# Mutating a minibinder against ribosomal protein uL29

The target is large ribosomal subunit protein uL29: MNINDIRGLSDTEIKKKLEDAHKELFELRLKLSTRQLVNHRELPRVKNDIARILTVMRERELQIR

The starting design is an 88-residue minibinder: SESDEVIKAIKELFAELAALIDKLSKKYPGNEQIKNLADNVREARAYYESVYKKFEAAPPGDQDIYVALLKIIRDFLKKLLALLKKLQ

This is the structural model for those sequences.
Amino acid sequence: MNINDIRGLSDTEIKKKLEDAHKELFELRLKLSTRQLVNHRELPRVKNDIARILTVMRERELQIR
Amino acid sequence: SESDEVIKAIKELFAELAALIDKLSKKYPGNEQIKNLADNVREARAYYESVYKKFEAAPPGDQDIYVALLKIIRDFLKKLLALLKKLQ
């Protein structure tokens, strides 16, 4: 999910995306801890998605609202 | 409050996890599964502290997302504890 797609989200939608991304992150960590097969590209992808979502949320928080 | 209950549960889970990891690490030195689970607990603690700071700083109308994230952390810690208990 690129940053322009994230900037198009409402405040409600961006919070839901952040919640869902964190659920995915922790599910991947649990699978790795139990040695289940995980696509090695998924953990960096989810971390990048979280970082981009947080960047947009911080931008919105720094604007006067 | 719901947030107070979740935070209390997280703190209790971290205490239980720390004690069990210490016990298992001494019983099975060098065990890779115990090391991996310990790393997950350390990462979860760092993440909890980051989320907790944001929760504290947020106005009450903005806390809902951070409570949701705290619940995700709590549920993850419960799963880690269950895995560690199987190794006893």
């Amino acid at each position: 999910m690129n940053i322009n797609d994230i900037r198009g989200l409402s405040d409600t939608e961006i919070k839901k995306k952040l919640e869902d991304a964190h659920k995915e992150l922790f599910e991947l960590r649990l699978k790795l801890s139990t040695r289940q097969l995980v696509n090695h590209r998924e953990l960096p992808r989810v971390k990048n998605d979280i970082a981009r979502i947080l960047t947009v949320m911080r931008e919105r928080e720094l604007q006067i609202r | 409050s719901e947030s107070d209950e979740v935070i209390k549960a997280i703190k209790e889970l971290f205490a239980e996890l720390a004690a069990l990891i210490d016990k298992l690490s001494k019983k099975y030195p060098g065990n890779e599964q115990i090391k991996n689970l310990a790393d997950n607990v350390r990462e979860a603690r760092a993440y909890y502290e980051s989320v907790y700071k944001k929760f504290e700083a947020a106005p009450p109308g903005d806390q809902d997302i951070y409570v949701a994230l705290l619940k995700i952390i709590r549920d993850f810690l419960k799963k880690l504890l269950a895995l560690l208990k199987k190794l006893q």

All structures and binding effects described here are computed, and none is measured.

## I65V

Binder I65, in helix 3, rests against target K15. I can only afford variants that improve binding. Does I65V qualify?

Prediction: It doesn't; computed binding is about flat. Valine still reaches K15, so the extra carbon seems dispensable. New contacts elsewhere, with target L25, L54 and E61, bring no net benefit. The starting design remains the running best.

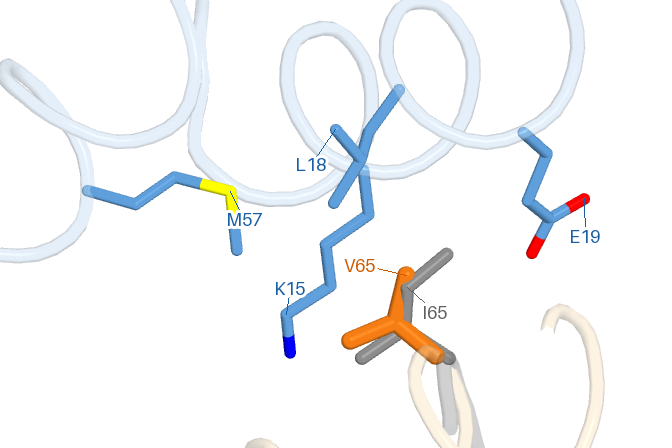
I65V near target K15, L18, E19 and M57, with the old side chain gray, the new one orange and target residues blue. The close-ups each come from a single predicted structure, whose polar contacts are dashed; the text counts only contacts that most of the models share.

## E32Y

Binder E32, in helix 2, only grazes target R35. How does E32Y alter recognition of the target?

Prediction: Recognition is essentially unchanged. Tyrosine lies against R35, but that contact may merely make up for the lost charge attraction. E32 stays.

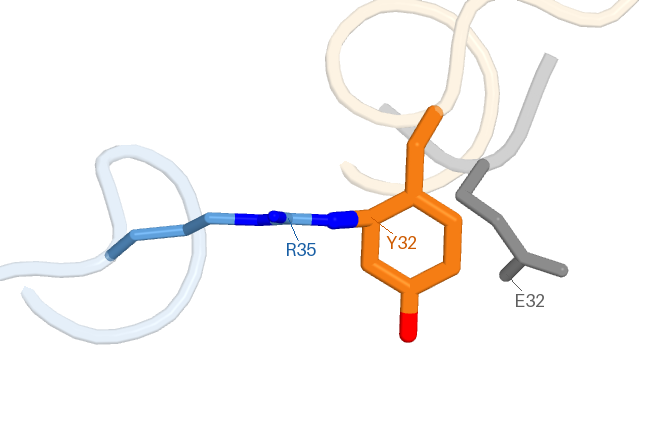
E32Y beside target R35.

## K54S

Binder K54, in helix 2, brushes target L54. Could you tell me whether K54S loses or gains affinity relative to the running best?

Prediction: Neither, in the model. Serine makes no lasting contact with the target, which suggests that the lysine contributes little. K54 stays.

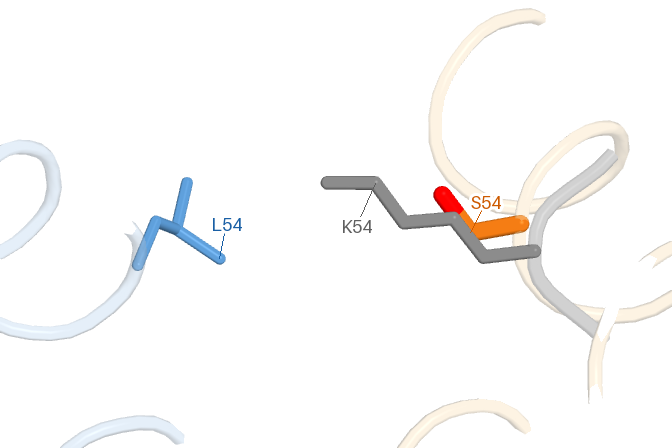
Binder mutation K54S near target L54.

## L80F

Binder L80, in helix 3, makes only glancing contact with target L30. If improved binding is the requirement, does L80F qualify?

Prediction: It doesn't; computed binding falls sharply. Phenylalanine settles against L30, and binder L37, E43 and K79 gain contacts too. These gains don't explain the result, though the ring may be too bulky for this position. L80 stays.

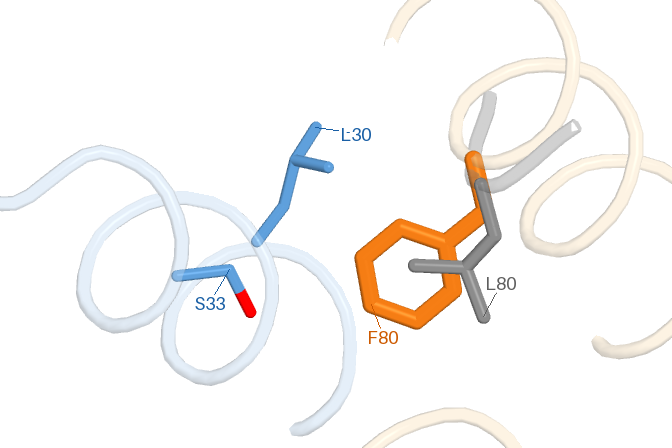
L80F with target L30 and S33.

## F76M

Binder F76, in helix 3, spans target F26, R29 and L30. What does F76M do to recognition?

Prediction: Recognition worsens. Methionine keeps only F26, and binder L83 loses target T34. In this design, the likely cost is leaving R29 and L30 less covered, with no new contact to compensate. The mutation is dropped.

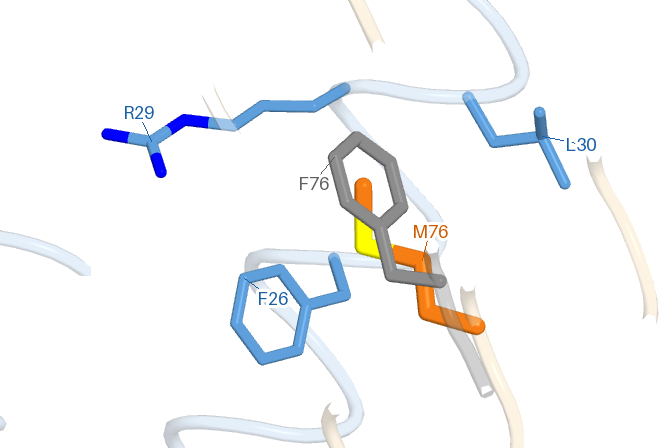
F76M with target F26, R29 and L30.

## N40L

Binder N40, in helix 2, hydrogen-bonds to target S33. Would you expect N40L to lose or gain affinity?

Prediction: It gains affinity in the model. Leucine trades the hydrogen bond for contact with target R29 and L30, which binder F76 no longer touches. Binder K79 also leaves L30, while E32 forms a salt bridge with target R35 and N36 meets target S33. A nonpolar side chain probably suits L30 and the hydrocarbon stem of R29. N40L becomes the running best.

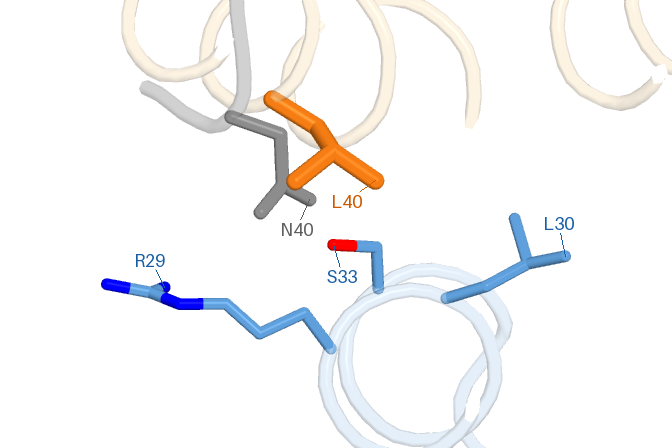
N40L with target R29, L30 and S33.

## I65D

In the running best, binder I65 touches target K15, L18 and M57. My budget covers only better binders. Does I65D make the cut?

Prediction: It doesn't; modelled binding drops steeply. Aspartate forms a salt bridge with K15, but binder D64 loses its own, and the L18 and M57 contacts disappear. A charge seems a poor substitute for a nonpolar side chain beside those two greasy residues. I65 stays.

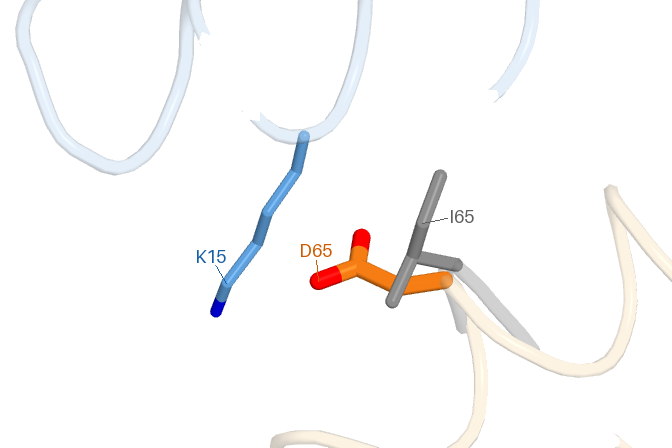
I65D and target K15, with the old binder laid onto the new pose.

## I65V on the N40L design

With binder I65 contacting target K15, L18 and M57, how does I65V affect recognition now?

Prediction: Recognition hardly changes. Valine keeps K15 and M57 but not L18, and binder D64 nestles against K15. Nonpolar character appears to matter more here than exact length. The running best stands.

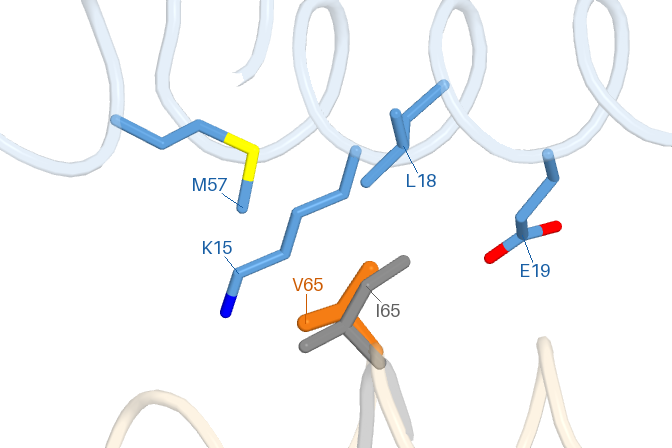
I65V among target K15, L18, E19 and M57.

## Y47D

Binder Y47, in helix 2, hydrogen-bonds to target H22 and leans on both H22 and F26. Does Y47D lose or gain affinity?

Prediction: Computed affinity stays about level. Aspartate gives up H22, keeps F26 and forms a salt bridge with target R29. Elsewhere, binder D62 pairs with target K15 while the E32 bridge to target R35 breaks, among other shifts. Gains and losses may cancel, and Y47 stays.

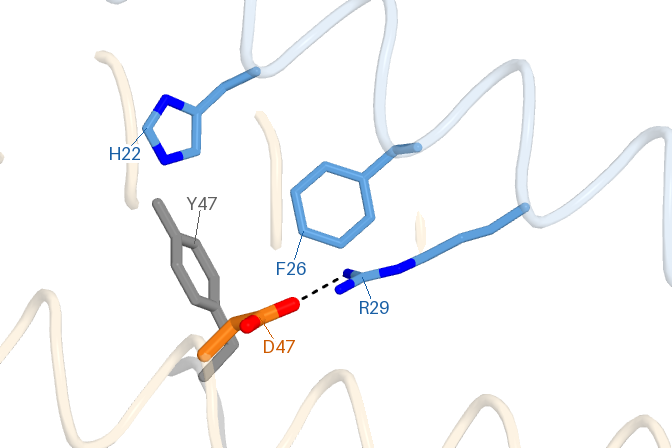
Y47D with target H22, F26 and R29.

## I72T

Binder I72, in helix 3, sits against target E19, K23 and F26. Does I72T qualify as an improvement in binding?

Prediction: It doesn't; modelled binding is roughly flat. Threonine retains K23 and F26, while both it and binder A68 lose E19. This partly polar patch apparently tolerates a smaller, more polar residue. I72 stays.

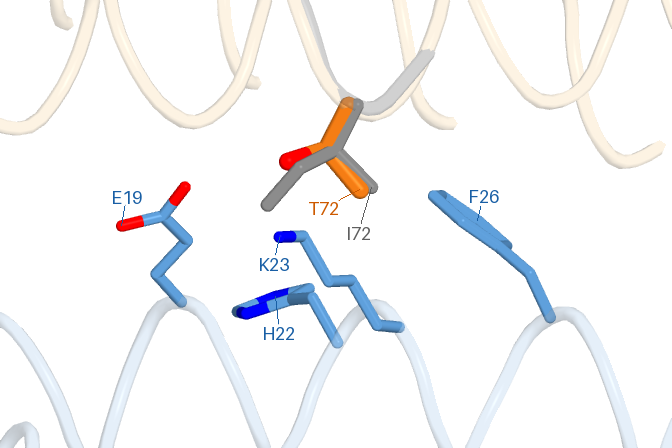
I72T with target E19, H22, K23 and F26.

## A44Q

Binder A44, in helix 2, has no persistent contact with the target. How does A44Q change recognition?

Prediction: Recognition improves. Glutamine reaches target F26, and binder F76 regains target L30. The longer side chain probably fills space beside the aromatic ring that alanine leaves empty. The running best is now N40L+A44Q.

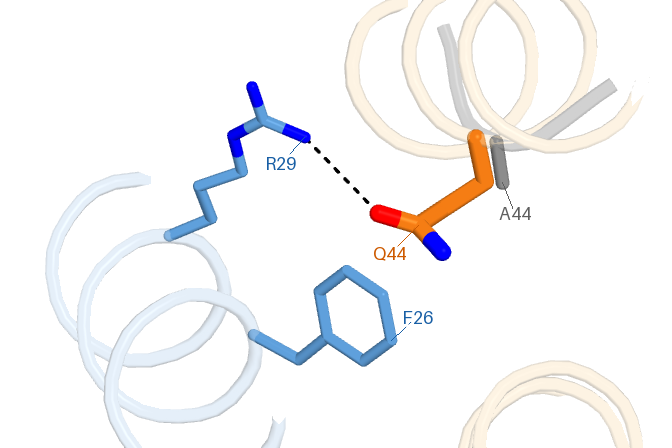
A44Q with target F26 and R29.

## I73Y

Binder I73, in helix 3, touches target F26. Could you tell me whether I73Y loses or gains affinity?

Prediction: It loses a great deal of computed affinity. Tyrosine still touches F26, but binder L40 loses target R29. That small change hardly accounts for the drop; the large ring may crowd its neighbours. I73 stays.

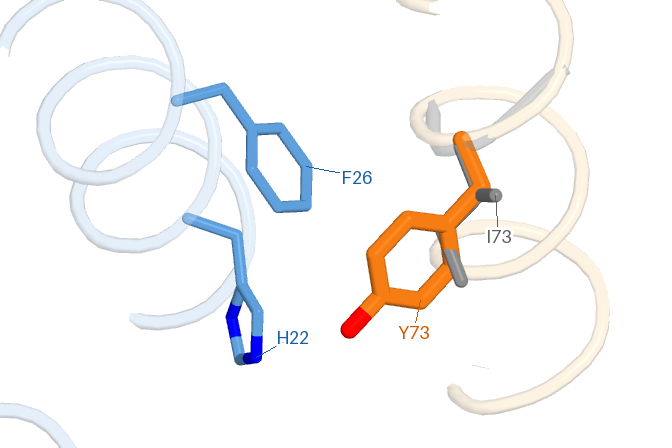
I73Y with target H22 and F26.

## A9Q

Binder A9, in helix 1, lies away from the target. With funds only for better binding, is A9Q worth making?

Prediction: It isn't; computed binding is about the same. Glutamine doesn't engage the target either, which probably explains the indifference. A9 stays.

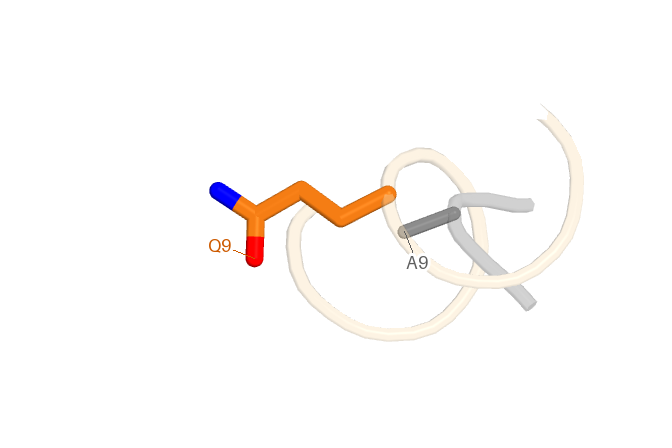
A9Q, with no target residue close enough to be drawn.

## L40I

Binder L40 lies against target R29 and L30. How does L40I alter recognition?

Prediction: Recognition is much the same. Isoleucine keeps both contacts, suggesting that the site accepts either shape of nonpolar side chain. L40 stays.

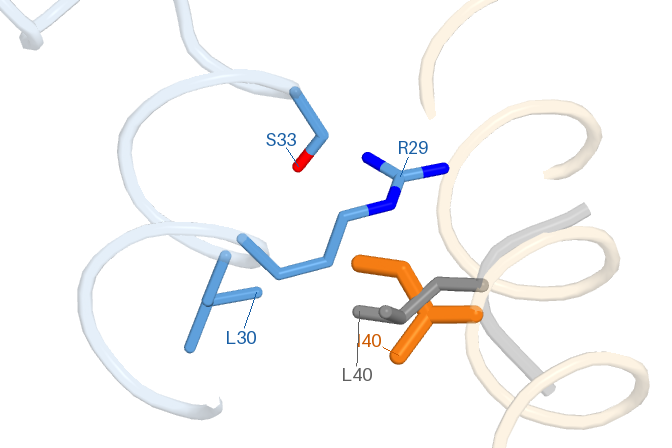
L40I with target R29, L30 and S33.

## F76N

Binder F76 now contacts target F26 and L30. Relative to the running best, does F76N lose or gain affinity?

Prediction: It gains modelled affinity. Asparagine touches only F26, and the packing around that ring reorganises: binder L40 and L80 gain contact with it, while Y47, I72 and I73 lose theirs. The shorter side chain may let the leucines close in. Methionine did worse here, but before L40 was present to cover target R29 and L30, so the surroundings may matter as much as the residue. The running best becomes N40L+A44Q+F76N.

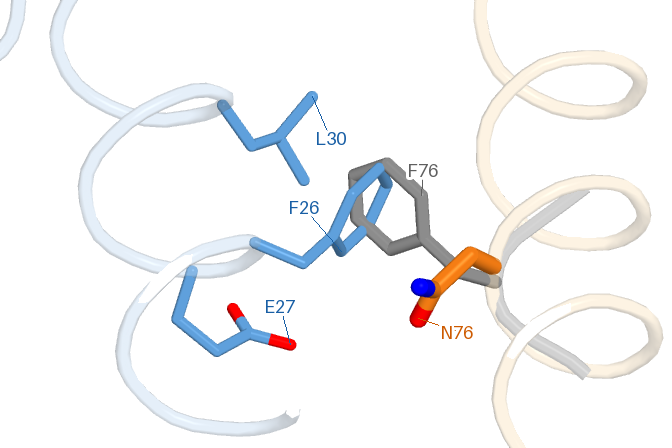
F76N with target F26, E27 and L30.

## E43T

Binder E43, in helix 2, forms a salt bridge with target R29. Only improved binding earns a place. Does E43T qualify?

Prediction: It doesn't; computed binding is about flat. Threonine scarcely reaches R29, so the bridge seems to add little, perhaps because water competes for both charges. E43 stays.

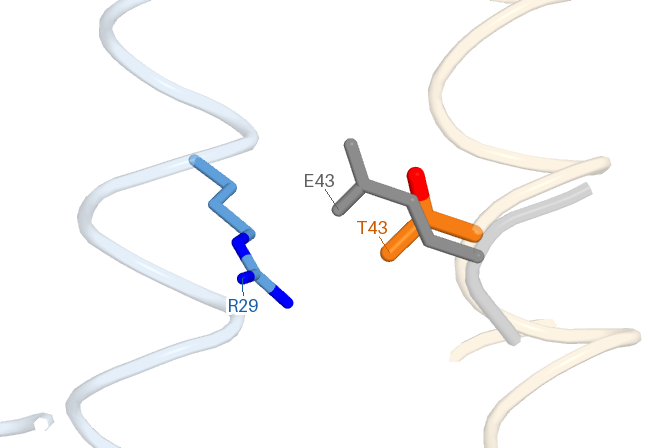
E43T beside target R29.

## L37S

Binder L37, in helix 2, skims target L30, S33 and T34. What happens to recognition with L37S?

Prediction: Recognition worsens greatly. Serine makes no sustained target contact, and binder L40 and L80 both lose target F26, although L83 picks up target T34. L37 may brace the neighbouring leucines, a role its light target contacts would not reveal. It stays.

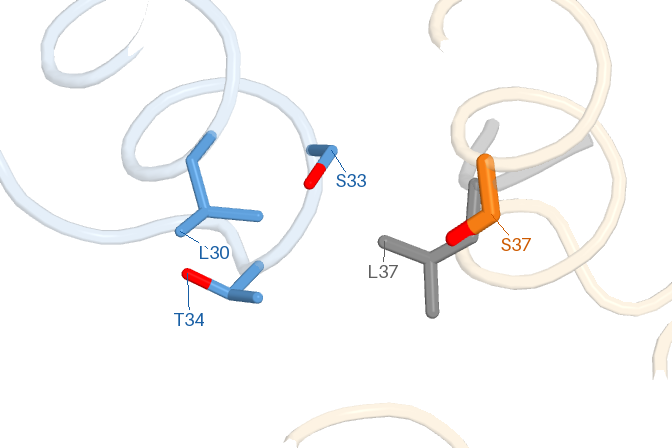
L37S with target L30, S33 and T34.

## L83Q

Binder L83, in helix 3, rests on target L30. Would L83Q lose or gain affinity?

Prediction: Neither to any clear degree, as computed. Glutamine only brushes target L30 and T34, suggesting that close packing is optional at this edge. L83 stays.

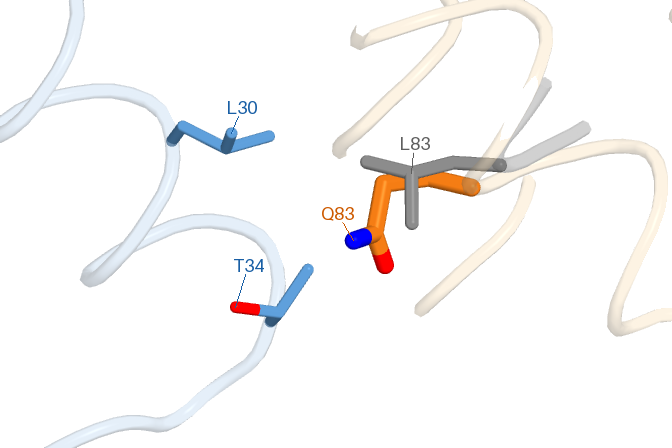
L83Q with target L30 and T34.

## What the target wants from a binder

The best design overall is N40L+A44Q+F76N, predicted to bind far better than the start and with a confidently modelled interface.

Its sequence is: SESDEVIKAIKELFAELAALIDKLSKKYPGNEQIKNLADLVREQRAYYESVYKKFEAAPPGDQDIYVALLKIIRDNLKKLLALLKKLQ

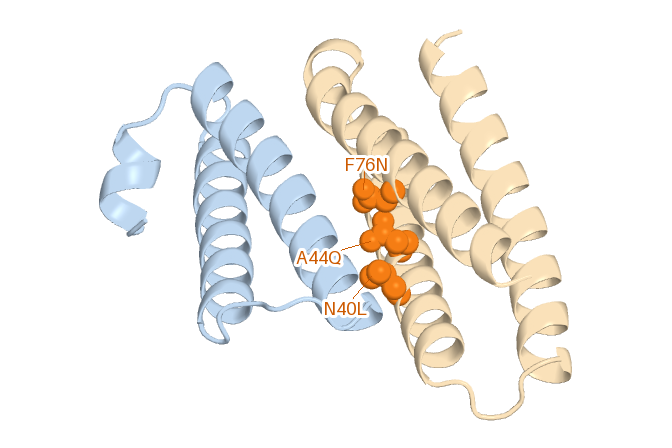
The final complex, with the target pale blue, the binder pale orange and side chains that differ from the start as orange spheres.

The predictions favor close packing by binder helices 2 and 3 around target F26, R29 and L30. That means leucine or isoleucine at binder position 40, glutamine's reach at 44 and, with L40 and Q44 in place, asparagine at 76. Binder L37 is worth keeping, probably as support. At the other end, binder position 65 needs a nonpolar residue, isoleucine or valine, facing target K15 and M57.

Binder positions 32, 43, 47, 72 and 83 each tolerate the one substitution tried, as do the more remote 9 and 54, and individual salt bridges appear less decisive than packing. The predictions argue against large aromatic rings at binder 73 and 80, aspartate at 65, serine at 37 and, at least in the starting design, methionine at 76.